# Designing a minibinder against a bacterial peroxiredoxin

The target is a bacterial peroxiredoxin.

Target sequence: MDEPLNLVLFSGTDDKLQAAAVLAAGAAALGKPVNVFLQYWALDAFRRDRIDRDHGLAPEAGPEGRTHVDDLRKAGQASWSETLRQAKDLGSIDIQACSLSMDLLGISESDLDPLVDGVEGVTAFYLNAGEGHMVFI

Starting binder sequence: SEKEELIEELEDVYAEISRLKNKTQKKARKAKDEKEKERLEEIAEILKGMALDIRAFLKAEGVSAEEYREFIAELKKKLEELKKKVSQ

Structure prediction before any mutation:
């Protein structure tokens, strides 16, 4: 059953993007196609000049959240962007920017990191999603 | 600097290869003919190898600008050949 895993990414914090990258990597390791749809703050994080910056943590991470992230980095865990790039090399991961979010944020296709494969509307994303699981982060 | 520009050019080639790999894999999944599917899967595997070679090359130390130029030229030539084969 090779129905894709469909990830709609809204949140742009490092912890949530790491969770998305782990899910994508896991699916790719199983030979499962992955479609990623970048909205709003997740899209903003994929800009060429922002993708490697610190995007902070979700509010629920609390004071201890930063310590946990720092400990993982000391242990050698790759960043979410590097995790996703590695997974994309090995599997089928298609990353598309939401055209409406591009308009709302005032950014152009040339502003996006090369990790982003293109720009599409939500209707095209739904058509590509098939009957695969859809996850919103 | 010249080397920084070559690294950026290589990253652009990598992105192109990655996109073609994804397109080819999608086309293979939709193929009705088993021989066509196998042909496309073989092309996708070549593209995967090229992408991994680029990542390894970018991590290497002591690589000259001439070595970057030669590698980029070889990749571009192979990429154009594979684009034609995917379109067949």

All structures and binding outcomes here are computed predictions, not experimental measurements.

## Trial 1: R to A at position 19, K to I at position 26, L to M at position 52

The binder's R19 hydrogen-bonds to the target backbone at V116 and D117, K26 forms a salt bridge with target D94, and L52 rests against target L90. The binder bearing these mutations is predicted to engage the target far less tightly than the parent sequence, here the starting design. It has no reliable placement, perhaps because alanine and isoleucine cannot supply the original polar bonds.

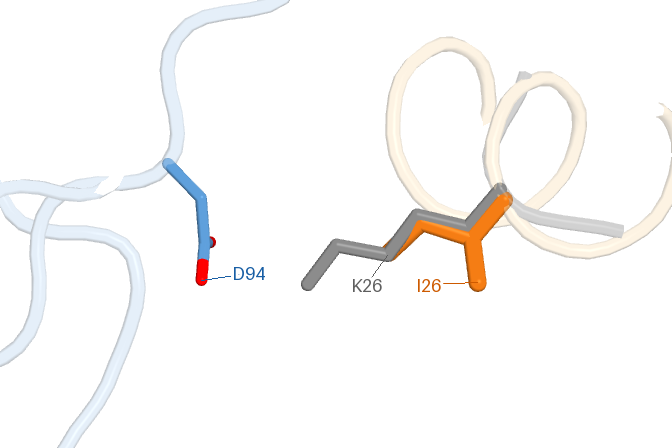
K to I at position 26 near target D94, overlaid on the parent's pose, with the old side chain gray, the new one orange and target residues blue. In every panel, a dashed line is a polar contact in that particular model; the text goes by what most predictions agree on, which may be fewer bonds.

## Trial 2: Y to H at position 14, K to Y at position 21, L to F at position 52

The binder's Y14 hydrogen-bonds to target D89, K21 to the backbone of target K88 and G91, and L52 touches target L90. Under these mutations, predicted affinity goes down. The binding geometry becomes uncertain. Lysine suits exposed backbone carbonyls at a helix end, a role tyrosine may fill poorly, but any of the three could be responsible.

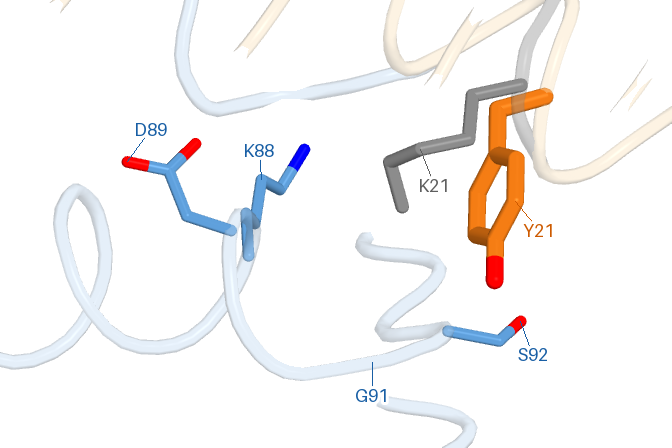
K to Y at position 21, with target K88, D89, G91 and S92.

## Trial 3: R to L at position 19, K to L at position 21, Q to W at position 25

The binder's R19 and K21 bond to the target backbone, while Q25 hydrogen-bonds to target S92. Given these mutations, the variant is expected to fall far short of the parent sequence in binding. No dependable complex emerges. Leucine side chains cannot donate hydrogen bonds, and tryptophan may be too bulky beside S92.

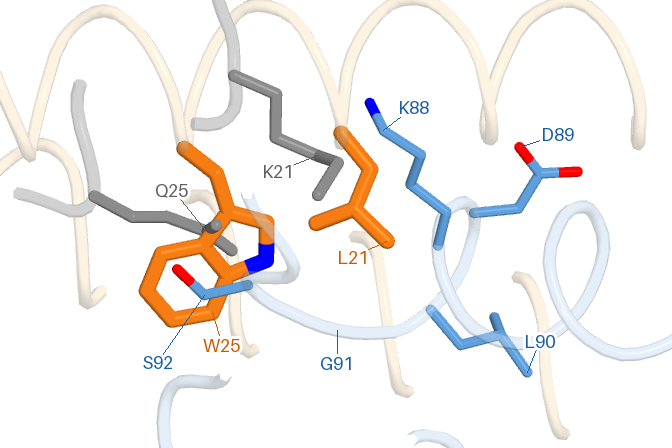
Q to W at position 25 and K to L at position 21, with target K88 through S92.

## Trial 4: K to Q at position 21, K to H at position 26

These binder lysines meet the target's K88 and G91 backbone and its D94 carboxylate, respectively. The variant is predicted to lose much of its affinity. Its position on the target is unresolved. Both replacements are polar but shorter and largely uncharged, suggesting that polarity alone is insufficient at one or both sites.

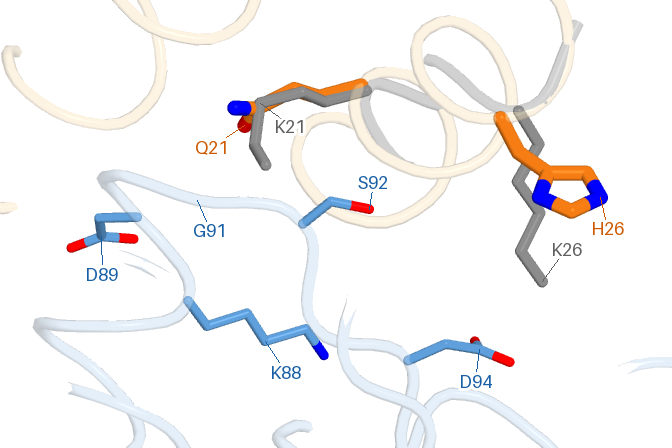
K to Q at position 21 and K to H at position 26, overlaid on the parent's pose near target K88, G91 and D94.

## Trial 5: A to H at position 15, E to D at position 41, A to E at position 60

The binder's A15 touches target P114, while E41 in helix 2 and A60 in a loop make no lasting target contact. With these mutations installed, the design is predicted to be a superior binder, and it becomes the parent sequence. H15 keeps the P114 contact. Its ring may cover the proline better than a methyl group does, though the distant mutations could also contribute.

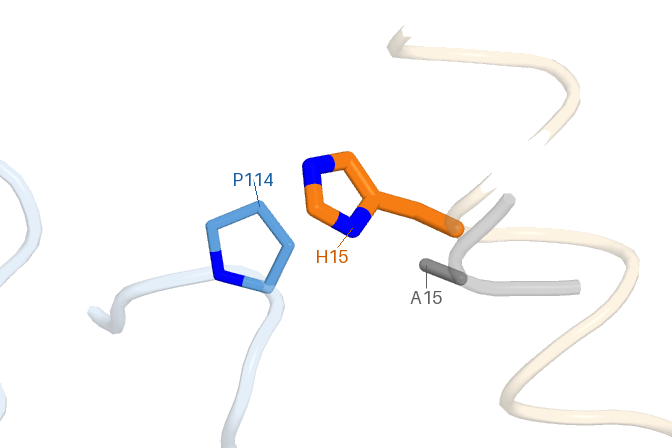
A to H at position 15, beside target P114.

## Trial 6: Q to M at position 25, K to D at position 48

The binder's Q25 bonds to target S92, and K48 lies against target L90 and hydrogen-bonds to its backbone. The binder bearing both mutations is modelled as engaging the target much less tightly than the parent sequence. It finds no convincing orientation. Neither new side chain normally donates a hydrogen bond, and aspartate may be repelled by the backbone carbonyl.

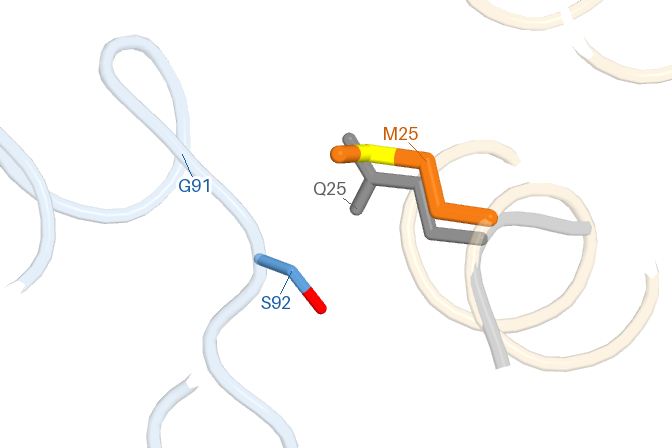
Q to M at position 25, with target G91 and S92.

## Trial 7: K to E at position 21, R to Y at position 55

The binder's K21 bonds to the target's K88 and G91 backbone, and R55 now forms salt bridges with target E82 and D89. Under these mutations, computed affinity drops sharply. The complex is too uncertain to assign contacts. Both mutations remove positive charge facing oxygen atoms, and glutamate probably adds repulsion.

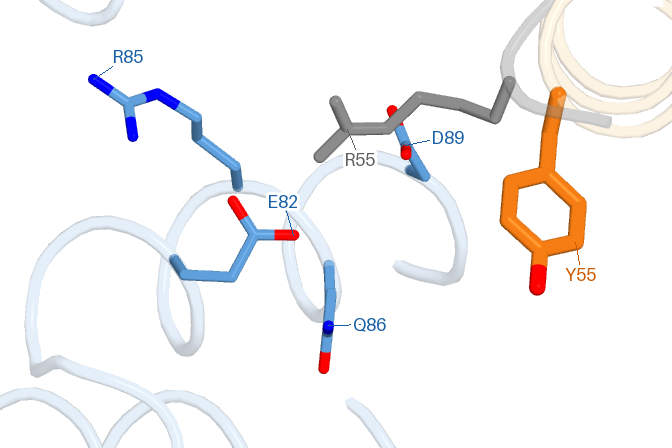
R to Y at position 55, overlaid on the parent's pose near target E82, R85, Q86 and D89.

## Trial 8: L to I at position 52

L52, in the binder's helix 2, sits against target L90. Given this mutation, the variant is expected to fall short of the parent sequence in binding. I52 only grazes L90. Isoleucine is similarly hydrophobic but branches closer to the backbone, so shape appears to matter, consistent with the declines in variants containing methionine or phenylalanine here.

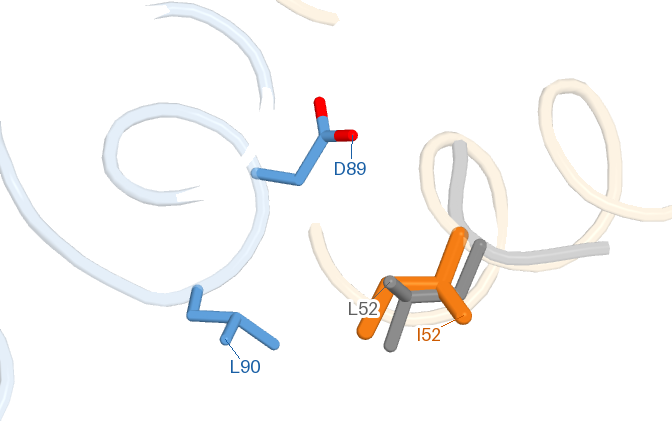
L to I at position 52, with target D89 and L90.

## Trial 9: K to P at position 26, R to N at position 29

The binder's K26 pairs with target D94, while R29 leans on target P33 and hydrogen-bonds to S92. This variant is predicted to suffer a large loss of affinity. It cannot be placed with confidence. Proline removes the charge and probably distorts helix 1, while asparagine lacks arginine's reach.

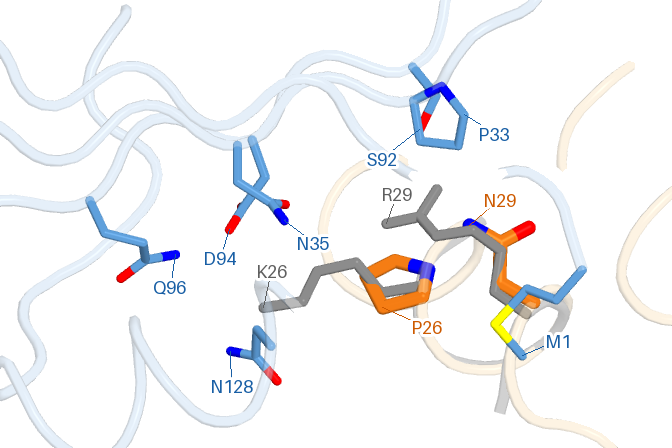
K to P at position 26 and R to N at position 29, overlaid on the parent's pose near target P33, S92 and D94.

## Trial 10: Q to E at position 25, K to W at position 26

These neighboring binder residues contact S92 and D94 on a target strand. With both mutations installed, the design is expected to be a greatly inferior binder. No trustworthy arrangement results. A plausible cause is that acidic D94 loses its positive partner just as another acid arrives nearby.

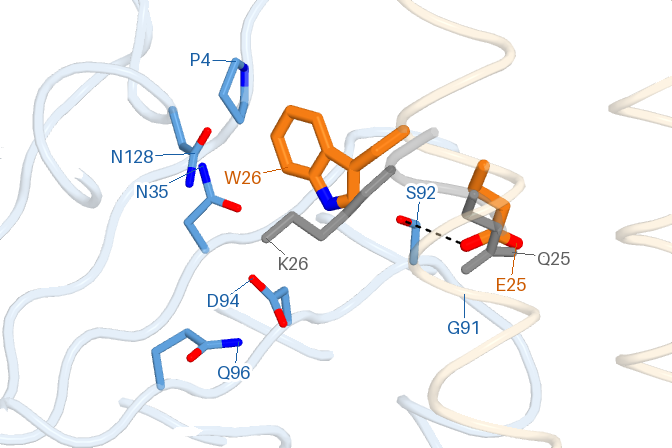
Q to E at position 25 and K to W at position 26, with target residues including S92 and D94.

## Trial 11: E to R at position 70

E70, in the binder's helix 3, has no persistent target contact. The binder bearing this mutation is predicted to engage the target about as tightly as the parent sequence, which is retained. R70 also stays clear of the target, likely explaining why the charge reversal matters little.

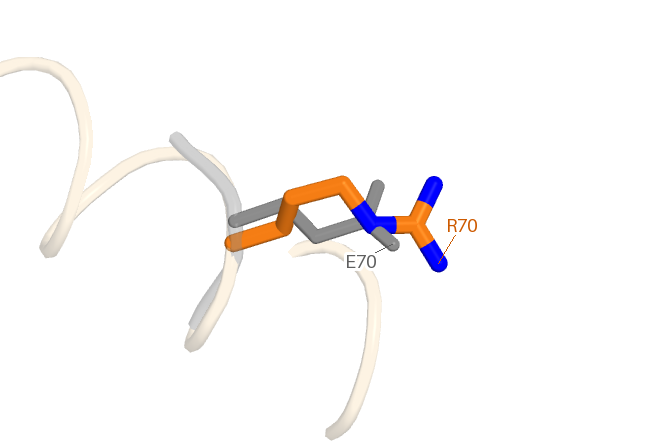
E to R at position 70, with no target residue close enough to draw.

## Trial 12: A to V at position 51, V to I at position 63

The binder's A51, in helix 2, just brushes target D89, and V63 lies in a loop without steady target contact. Under these mutations, predicted affinity rises greatly, and the variant becomes the parent sequence. V51 fits against D89, while I63 remains off the interface. Valine may fill a gap, although neither mutation is tested alone. The gain comes despite binder R55 losing its salt bridges to target E82 and D89, suggesting that these are dispensable.

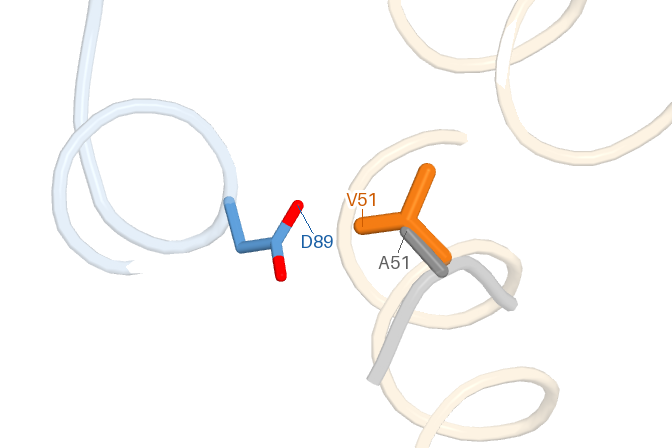
A to V at position 51, beside target D89.

## Trial 13: R to W at position 29

The binder's R29 touches target P33 and bonds to S92. Given this mutation, the variant is expected to bind less well than the parent sequence. W29 spreads across target E3, P4 and P33 and hydrogen-bonds to the D2 backbone, while binder R55 regains its salt bridge to D89. However, the S92 bond disappears and binder K26 no longer nestles against D94. The added contacts, mostly at the target's possibly flexible N-terminus, may not repay those losses.

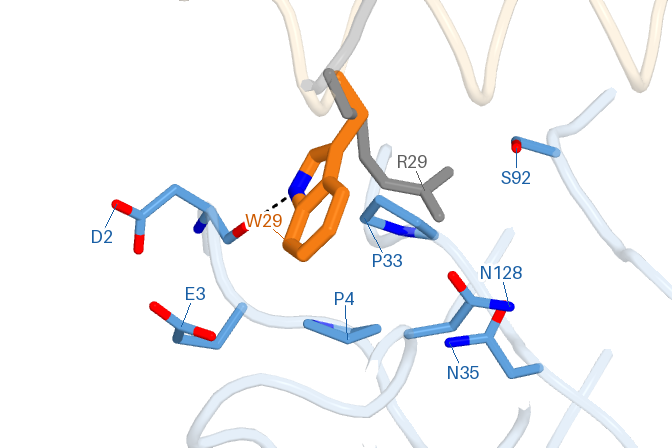
R to W at position 29, with target residues including D2, E3, P4, P33 and S92.

## Trial 14: E to N at position 74

E74, in the binder's helix 3, makes no sustained target contact. This variant is predicted to keep roughly the affinity of the parent sequence, and the mutation is not carried forward. N74 likewise stays off the interface, so the lost charge probably has little influence.

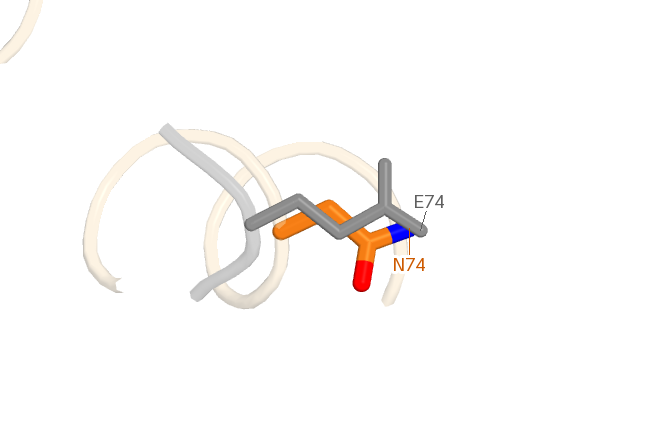
E to N at position 74, with no target residue close enough to draw.

## Trial 15: N to V at position 22

The binder's N22, which initially bonded to the target's I93 backbone, now only skims K88, I93, D94 and D117. With this mutation installed, the design is predicted to be a far superior binder, and it becomes the parent sequence. V22 settles against target K88, D94 and D117, and binder Q25 gains a hydrogen bond to the G91 backbone. Despite the charged surroundings, a compact nonpolar group seems to fit better than an amide that sheds water without finding a good partner.

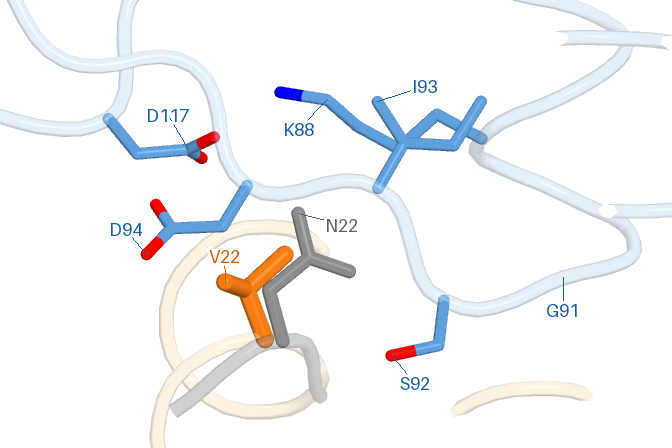
N to V at position 22, with target residues including K88, G91, D94 and D117.

## Trial 16: R to L at position 19, R to K at position 29

The binder's R19 bonds to the target's V116 backbone, and R29 rests on target P33. The binder bearing both mutations is predicted to engage the target far less tightly than the parent sequence, which is retained. L19 trades the hydrogen bond for contact with target D117, while K29 leaves P33 and only brushes P4. Either loss could matter, as both arginines seem to offer more than their charge.

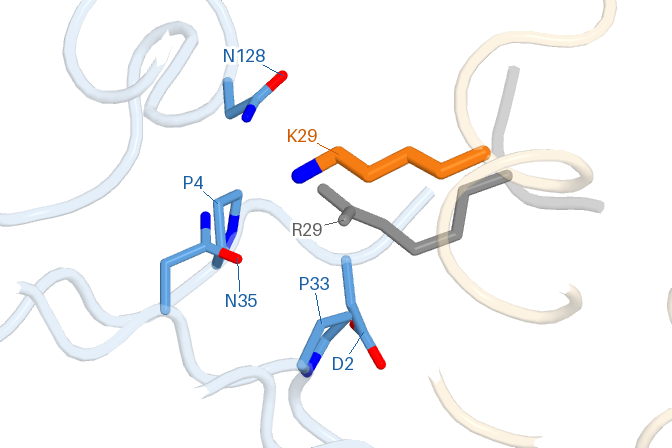
R to K at position 29, with target residues including P4 and P33.

## The final design

The best design comes from trial 15 and is predicted to bind far better than the start, with a confidently modelled interface. It carries H15, V22, D41, V51, E60 and I63.

Final binder sequence: SEKEELIEELEDVYHEISRLKVKTQKKARKAKDEKEKERLDEIAEILKGMVLDIRAFLKEEGISAEEYREFIAELKKKLEELKKKVSQ

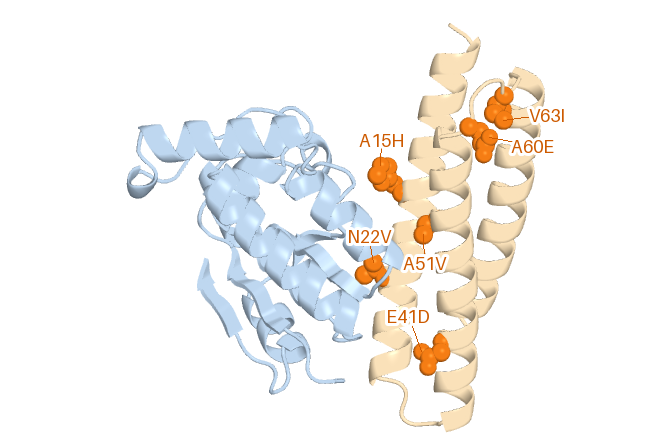
The final complex, with the target pale blue, the binder pale orange and side chains that differ from the start as orange spheres.

## What this target wants

The predictions favor a binder whose first two helices cover the target from R85 to D94, with further contacts at P33, P114, V116, D117 and N128.

On helix 1, they favor long, positive side chains: R19 for the target's V116 backbone, K21 for its K88 and G91 backbone, K26 for D94 and R29 against P33. Binder Y14, Q25 and K30 add hydrogen bonds to target D89, G91 and N128, respectively, and K48 on helix 2 bonds to the L90 backbone. Of these binder residues, only R29 is tested alone, and K30 is never mutated.

Between the polar contacts, the predictions favor close fit: valine at binder position 22 and leucine at 52 have the clearest support. V51 against target D89 and H15 against P114 belong to improved variants but share the credit with other mutations.

The predictions argue against stripping hydrogen-bond donors from this face, introducing acids at binder positions 21, 25 or 48, placing proline within helix 1, or adding aromatic bulk merely to gain contacts. Mutations at positions 70 and 74 on helix 3 leave predicted binding about the same.